The target was a BrnT family toxin from Treponema, possibly a single domain of the protein.

Target sequence: MTVFSSDDTCEWDSEKNLINIKKHHLSFETASKVFLDPLFLEIPDEEHSETEQRYQGFGNINGIAVVTVFYTERCSDGKERHRLISARGLDPQEKKAYDEFIKSYTGTN

Starting nanobody, numbered sequentially along the chain: EVQLVESGGGLVQAGGSLRLSCVASGIISDDYTMAWYRQPPGNERDWVATIKGRGTMYADSVKGRFTVSRDNAKNTLYLQMNSLEPEDTATYYCWDSEDKIWGQGTLVTVSS

Backbone model:
Amino acid sequence: MTVFSSDDTCEWDSEKNLINIKKHHLSFETASKVFLDPLFLEIPDEEHSETEQRYQGFGNINGIAVVTVFYTERCSDGKERHRLISARGLDPQEKKAYDEFIKSYTGTN
Amino acid sequence: EVQLVESGGGLVQAGGSLRLSCVASGIISDDYTMAWYRQPPGNERDWVATIKGRGTMYADSVKGRFTVSRDNAKNTLYLQMNSLEPEDTATYYCWDSEDKIWGQGTLVTVSS
């Protein structure tokens, strides 16, 4: 069943959300806050694209935790939404790359 | 409607340098994420480098050799490629997060 986020910018399958909570200890409700991060970083996910273009995003949730989300873009009733597929914390290589990005973005040595 | 056009590819000897350009037909800004990808012959498209604002990140295989940069006044994304190796042979594509579009690609061939 498709569920919409409270600010109506995201959607997800409710059963996939339960699986993601069990597997990664992260709800799609919480993960969807990543799109509010002004430093949100989106890249195309060419390795996991099937019949629909997928994206991977990186960002901070409420200044507390950095997560990555996998999603597609959907449009219904003239409203564009991110459809979340999965969400998790960063692995070590992702964290290293993301930390380098943040350091260069902010200009800190 | 925005289009991305890559240029600057060609044939180069191993150890050489090339600078790729990607010109956007629309205005680009620091808020946009832009990226370089490459597709080696017979293989999938691989990530190379990403830029947002002055923030950058690179694939391990190109770190220290490639530099991504952007000139917003010229609506142009650059990839400076140094110390080129035969394994860098690929079609290079640029990508833009605002319109979620790809360029047509530019071929780089590195001979040994």
């Amino acid at each position: 069943m498709t569920v919409f986020s409270s600010d109506d910018t995201c959607e997800w399958d409710s059963e996939k959300n339960l699986i993601n909570i069990k597997k990664h200890h992260l709800s799609f409700e919480t993960a969807s806050k990543v799109f509010l991060d002004p430093l949100f970083l989106e890249i195309p996910d060419e390795e996991h694209s099937e019949t629909e273009q997928r994206y991977q995003g990186f960002g901070n949730i409420n200044g507390i935790a950095v997560v990555t989300v996998f999603y597609t873009e959907r449009c219904s009733d003239g409203k564009e939404r991110h459809r979340l597929i999965s969400a998790r914390g960063l692995d070590p290589q992702e964290k290293k790359a993301y930390d380098e990005f943040i350091k260069s973005y902010t200009g800190t040595n | 409607e925005v289009q991305l056009v890559e240029s600057g590819g060609g044939l180069v000897q191993a150890g050489g340098s090339l600078r790729l350009s990607c010109v956007a037909s629309g205005i680009i800004s620091d808020d946009y994420t832009m990226a370089w990808y490459r597709q080696p012959p017979g293989n999938e498209r691989d990530w190379v480098a990403t830029i947002k604002g002055r923030g950058t990140m690179y694939a391990d295989s190109v770190k220290g050799r490639f530099t991504v940069s952007r000139d917003n006044a010229k609506n142009t994304l650059y990839l400076q490629m140094n110390s080129l190796e035969p394994e860098d042979t690929a079609t290079y594509y640029c990508w833009d997060s605002e319109d979620k579009i790809w360029g047509q690609g530019t071929l780089v061939t590195v001979s040994s």

All structures and binding effects reported here were computed rather than measured.

The first candidate combined T33S in CDR1 with K52R, R54Y and G55R in CDR2, and these mutations severely compromised predicted affinity. Binder Lys52 had hydrogen-bonded to the target backbone at Pro38 and Phe40, and Arg54 to the backbone at Tyr105 and Thr106, while Thr33 and Gly55 had only grazed the target. The variant could not be placed reliably, and no single mutation could be blamed.

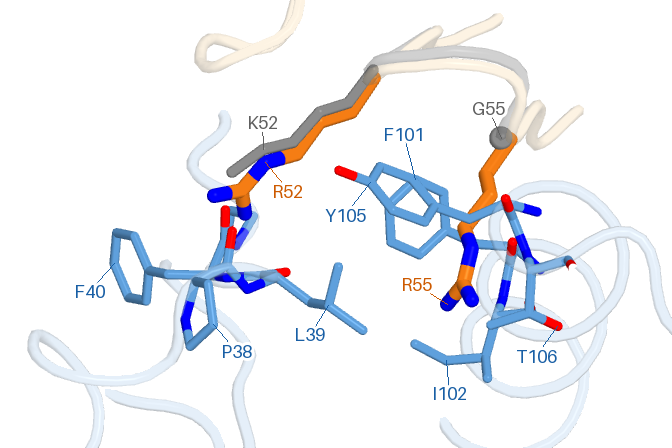
K52R and G55R overlaid on the earlier pose near target Pro38, Phe40, Phe101 and Tyr105, with old side chains gray, new ones orange and target residues blue. Only one of the repeated predictions is pictured each time, with dashes for its possible hydrogen bonds; the text counts only contacts that most of the models share.

After G53I in CDR2, predicted affinity was far lower. Binder Gly53 had made only slight contact with target Tyr105, and the variant yielded no dependable complex. A branched side chain may not have fitted here, or the loop may have needed a backbone conformation favored by glycine.

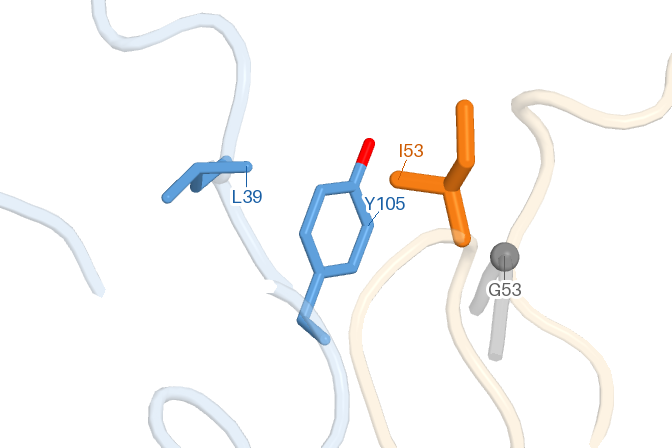
G53I overlaid on the earlier pose, beside target Leu39 and Tyr105.

Variant R54K behaved in the predictions much like the starting design, which was retained. Lysine kept the positive charge but only brushed target Ser104 and Tyr105, giving up arginine's packing against Tyr105 and its hydrogen bonds to the target backbone. Those contacts therefore seemed dispensable.

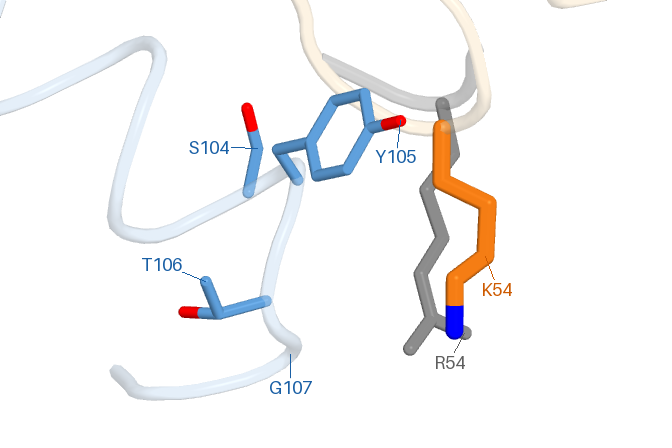
R54K with target Ser104, Tyr105, Thr106 and Gly107.

Y58H in CDR2 was predicted to be favorable for binding and was carried forward. Tyrosine had made no steady contact, whereas histidine hydrogen-bonded to Glu100 on the target helix through both backbone and side chain. Binder Asp60 also gained a salt bridge with target Lys96, although binder Lys52 lost its bond to Pro38. The smaller, polar ring probably suited this charged face of the helix.

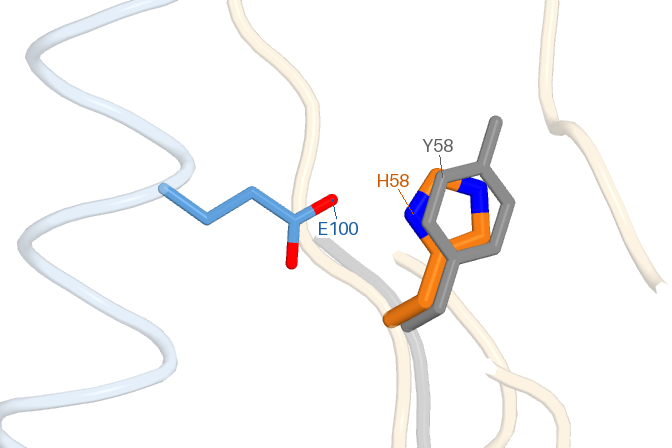
Y58H with target Glu100.

As far as predicted binding went, the combination of K52I, R54D and M57F in CDR2 with K100L in CDR3 was highly detrimental. No trustworthy pose emerged. Isoleucine could not reproduce the hydrogen bond from binder Lys52 to the target's Phe40 backbone, nor leucine the salt bridge from binder Lys100 to target Glu42. The set also reversed the charge beside target Tyr105 and altered a side chain lying against Leu41, Ala97 and Phe101, so the causes were not separable.

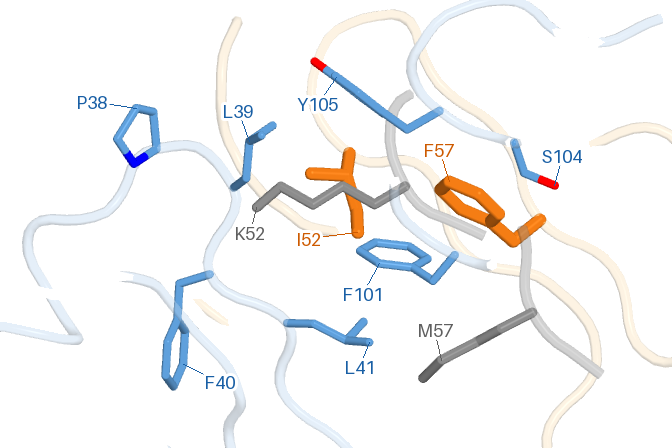
K52I and M57F near target Phe40, Leu41 and Phe101.

G55N greatly weakened predicted binding. Binder Gly55 had sat in light contact with Phe101, Ser104 and Tyr105 of the target helix, and with asparagine the complex could not be modelled with confidence. The close approach of CDR2 to the helix may have left no room for even a modest polar side chain.

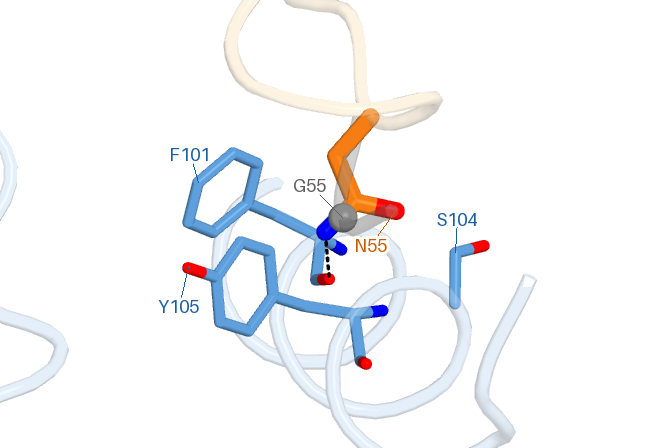
G55N with target Phe101, Ser104 and Tyr105.

The R54P mutation boosted predicted affinity and joined Y58H in the best design so far. Proline still rested against target Tyr105 but gave up arginine's hydrogen bond to that residue's backbone. Because lysine had also shed this bond without penalty, the gain plausibly came from retaining contact with the tyrosine while stiffening the CDR2 loop.

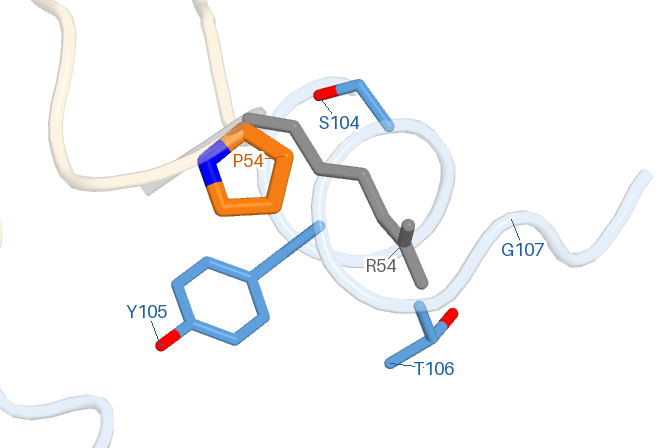
R54P with target Ser104, Tyr105, Thr106 and Gly107.

After W95I in CDR3, predicted affinity was lower. The tryptophan had covered target Glu42, Ile43, Pro44 and Tyr55, while isoleucine merely grazed Pro44. Binder Lys52 also lost its bond to target Phe40, and binder Met57 its contact with target Glu100. New packing of binder Tyr37 against target Glu46 did not compensate, suggesting that this strand surface needed the broad indole ring.

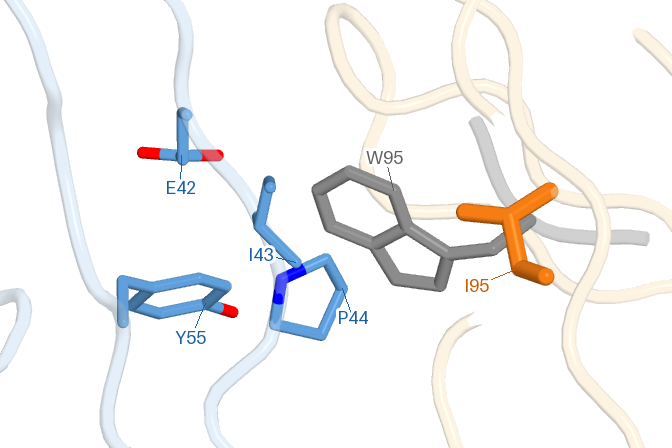
W95I with target Glu42, Ile43, Pro44 and Tyr55.

Variant G55F was modelled as a severely compromised binder, and no credible complex was obtained. The aromatic ring might have been expected to suit target Phe101 and Tyr105, which the glycine had lightly touched. The similar outcome with asparagine pointed to limited space or a backbone requirement for glycine, regardless of side-chain polarity.

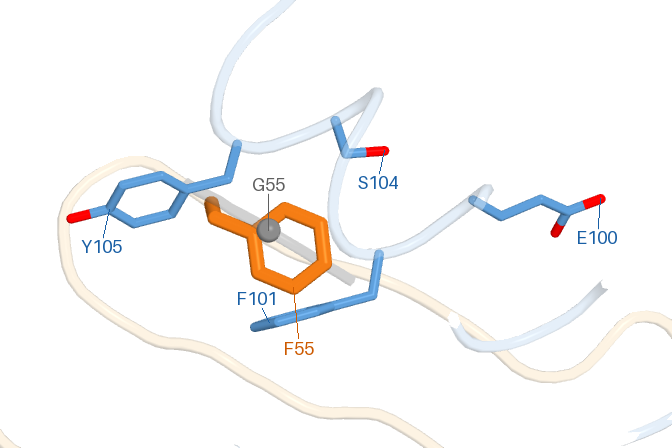
G55F with target Glu100, Phe101, Ser104 and Tyr105.

K100Q had essentially no predicted effect on binding and was not adopted at this stage. Binder Lys100 had formed a salt bridge with target Glu42 and lain against Tyr55 and Glu73. Glutamine hydrogen-bonded to each of these and packed against Glu42 and Tyr55, so a neutral amide apparently made up for the lost charge pairing.

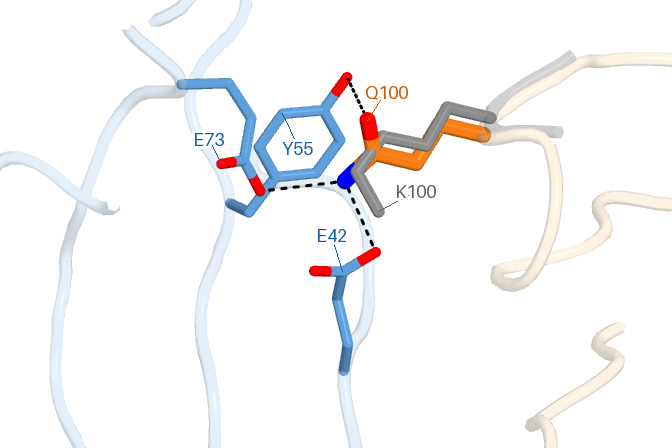
K100Q with target Glu42, Tyr55 and Glu73.

In terms of predicted binding, Y32F in CDR1, T50V in CDR2, and E98Q and K100Q in CDR3 were jointly beneficial, and all four were carried forward. Binder Val50 packed against target Ile43, which threonine had scarcely reached, and Gln100 replaced the Glu42 salt bridge with hydrogen bonds to Glu42 and Glu73. Binder Thr33 gained a bond to the target's Glu42 backbone, and Ser97 settled against the same residue. Binder positions 32 and 98 made no steady contact before or after. A better hydrophobic match to Ile43 and less negative charge near an acidic surface were plausible contributors, but only K100Q had been tested alone, and it had been neutral.

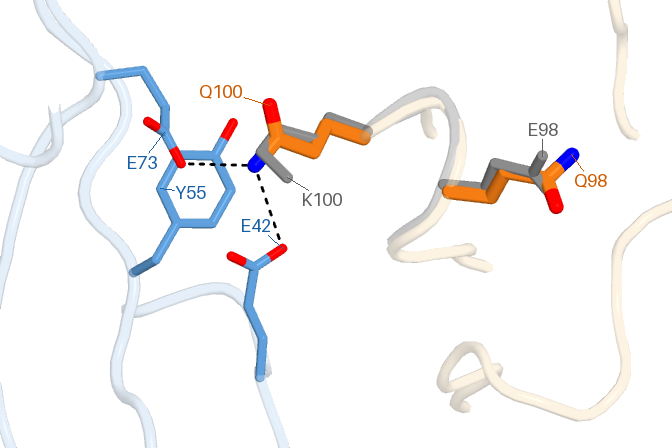
K100Q and E98Q near target Glu42, Tyr55 and Glu73.

P54E, T56D and H58F in CDR2, with S97N in CDR3, sharply weakened predicted binding and left the pose uncertain. Binder Pro54 had contacted target Tyr105, Thr56 had bonded through its backbone to Phe101 and Ser104, and Ser97 had touched Glu42. Phenylalanine could not supply the side-chain bond from His58 to target Glu100, and the added acids may have been repelled by the acidic target, although no mutation was isolated.

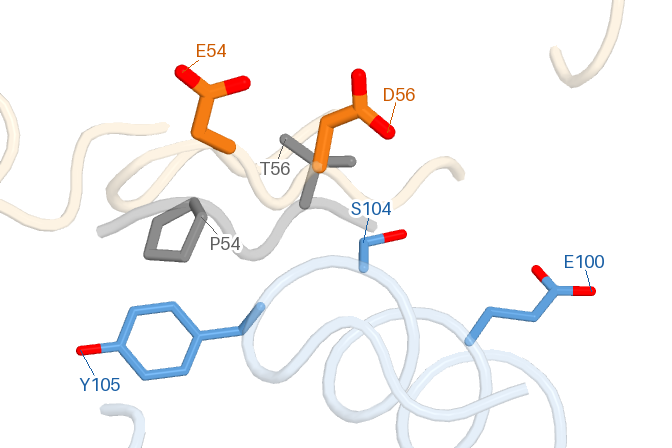
T56D and P54E near target Glu100, Ser104 and Tyr105.

The K52P mutation severely compromised predicted affinity. In the best design so far, binder Lys52 hydrogen-bonded to the target backbone at Pro38 and Phe40 and lay against Phe101. The variant had no reliable pose. Proline offered neither lysine's reach nor a hydrogen-bond donor, and it may also have distorted CDR2.

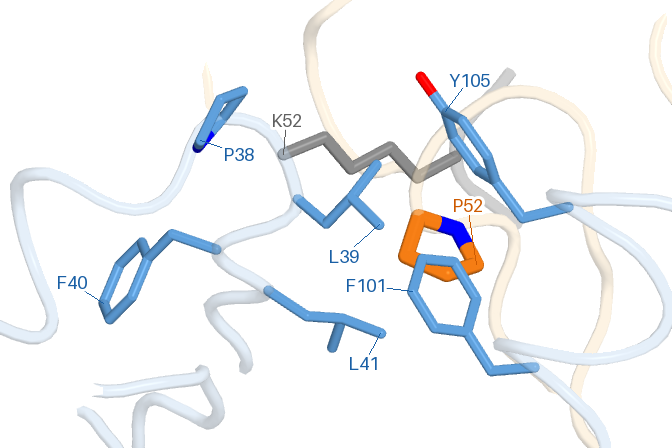
K52P overlaid on the earlier pose, near target Pro38, Phe40, Leu41 and Phe101.

After T33M, P54T, G55L and T56R together, predicted affinity was far lower, and the binding mode was unresolved. The mutations affected the bond from binder Thr33 to the target's Glu42 backbone and the CDR2 stretch running along target Phe101, Ser104 and Tyr105. Loss of Gly55 was a likely contributor, given the earlier single mutations there, but the other changes could also have mattered.

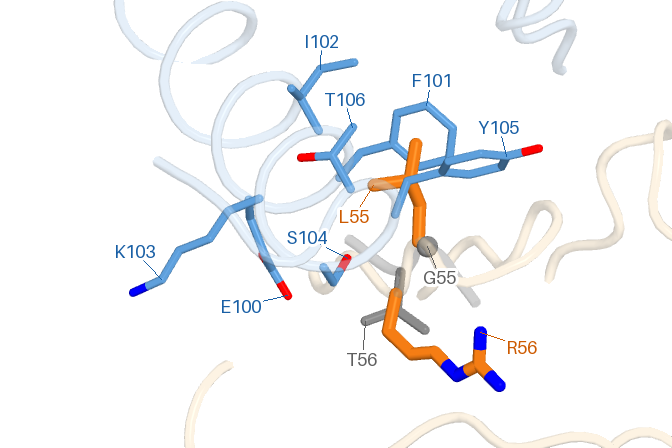
G55L and T56R overlaid on the earlier pose, along target Glu100 to Thr106.

The variant carrying K52H, G53K, P54G and S97R was predicted to be a much poorer binder, despite forming new contacts. Binder Lys53 reached target Leu39 and made backbone bonds with Thr106 and Gly107, and Arg97 formed a salt bridge with Glu42. However, His52 kept the bond to Phe40 but not to Pro38, and Gly54 only skimmed Tyr105. Binder Thr33 and Trp95 lost contacts with target Glu42, the salt bridge from binder Lys63 to target Glu100 disappeared, and binder Glu44 approached the like-charged target Glu47. The new interactions seemed to have come at the expense of the established fit.

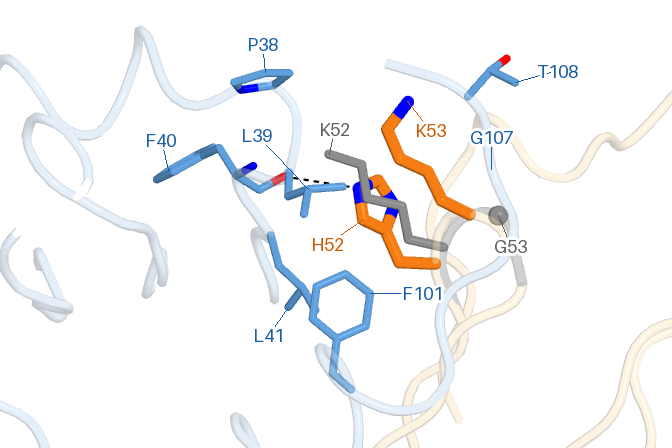
K52H and G53K near target Pro38, Leu39, Phe40, Phe101 and Gly107.

W95F was unfavorable for predicted binding. Phenylalanine kept the contact with target Pro44 but lost those that tryptophan had made with Glu42, Ile43 and Tyr55. Together with W95I, this suggested that hydrophobic or aromatic character was insufficient without the full span of the indole.

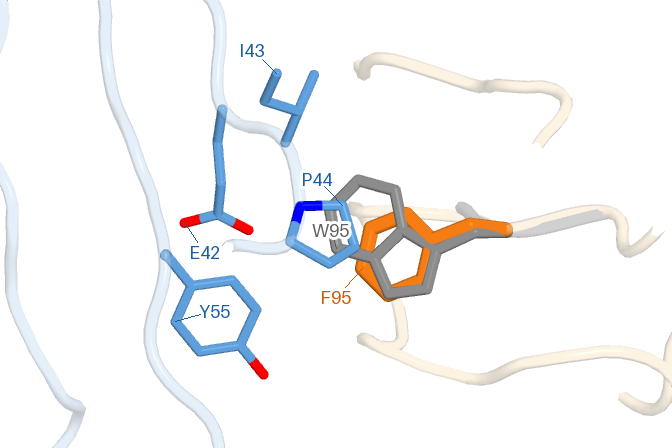
W95F with target Glu42, Ile43, Pro44 and Tyr55.

As far as predicted affinity went, T33I was detrimental. Isoleucine packed against target Leu41 and Glu42 but lacked the hydroxyl with which threonine could bond to the Glu42 backbone. Binder Trp47 and Asp60 gained contacts with target Ile43 and Gln93, respectively, but binder Lys63 lost its salt bridge, Trp95 left target Tyr55, and Ser97 left Glu42. A small polar residue appeared to suit this strand edge better than added hydrophobic bulk.

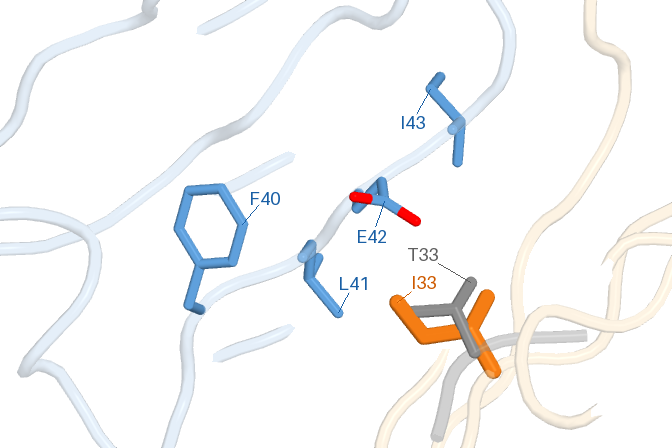
T33I with target Phe40, Leu41, Glu42 and Ile43.

M57F weakened predicted binding. Phenylalanine touched the same target residues as methionine, namely Leu41, Ala97, Glu100 and Phe101, and the only contact lost was between binder Trp47 and target Ala97. The contacts thus explained little, although a flexible methionine may have fitted between strand and helix better than a rigid ring.

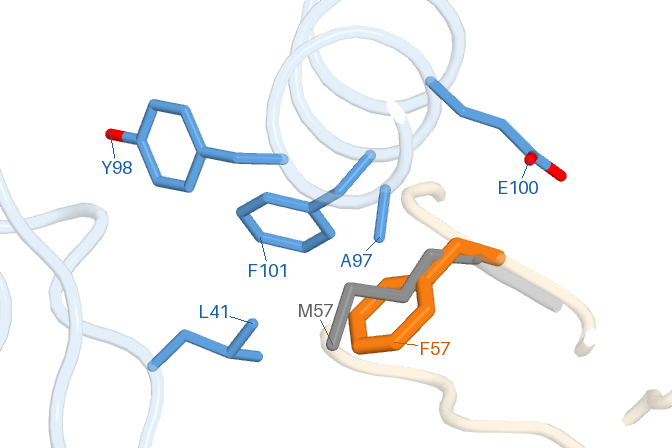
M57F with target Leu41, Ala97, Tyr98, Glu100 and Phe101.

The P54E, G55M, M57D and S97T mutations together severely compromised predicted affinity, and no convincing pose was found. They replaced the proline against target Tyr105, the neighboring glycine and the serine against target Glu42. They also put an acid where binder Met57 had occupied a largely hydrophobic site next to target Glu100. Burial of that charge and loss of the glycine were both plausible causes.

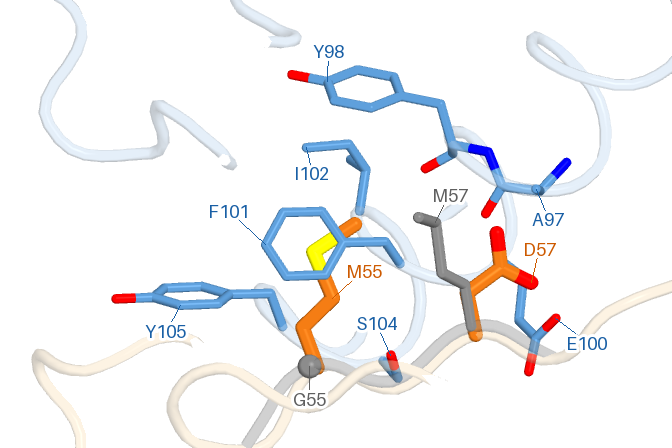
M57D and G55M overlaid on the earlier pose, near target Ala97, Glu100, Phe101 and Tyr105.

The best design overall carried Y32F, T50V, R54P, Y58H, E98Q and K100Q. It was predicted to bind far better than the starting nanobody, with a confidently modelled interface.

Final sequence: EVQLVESGGGLVQAGGSLRLSCVASGIISDDFTMAWYRQPPGNERDWVAVIKGPGTMHADSVKGRFTVSRDNAKNTLYLQMNSLEPEDTATYYCWDSQDQIWGQGTLVTVSS

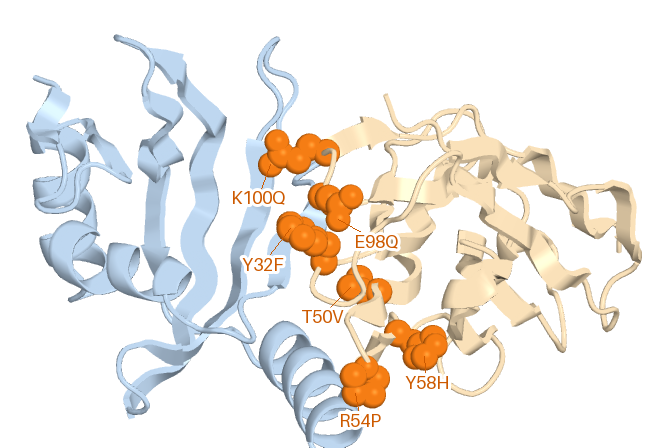
The final complex, with the target pale blue, the binder pale orange and side chains differing from the start shown as orange spheres.

The predictions favored a binder that engaged both the target's Pro38 to Glu46 segment and its Lys96 to Tyr105 helix. Along the first, they favored backbone hydrogen bonds from binder Lys52 and Thr33, and the broad ring of Trp95 over target Glu42 to Pro44 and Tyr55. Binder Val50 supplied a small hydrophobic contact with target Ile43, while framework Tyr37, Arg45 and Trp102 covered the Pro44 and Glu46 end. Either lysine or glutamine served at binder position 100, facing target Glu42 and Glu73.

Along the helix, the predictions favored flexible Met57 against target Ala97 and Phe101, His58 hydrogen-bonding to Glu100, and compact Pro54 against Tyr105. These were accompanied by backbone bonds from binder Thr56 and by salt bridges from binder Asp60 and Lys63 to target Lys96 and Glu100, respectively.

The predictions disfavored replacing binder Gly53 or Gly55, shrinking Trp95, or introducing proline at 52, isoleucine at 33 or phenylalanine at 57. Every candidate that added an acid to CDR2 also fared poorly, although each carried other mutations as well.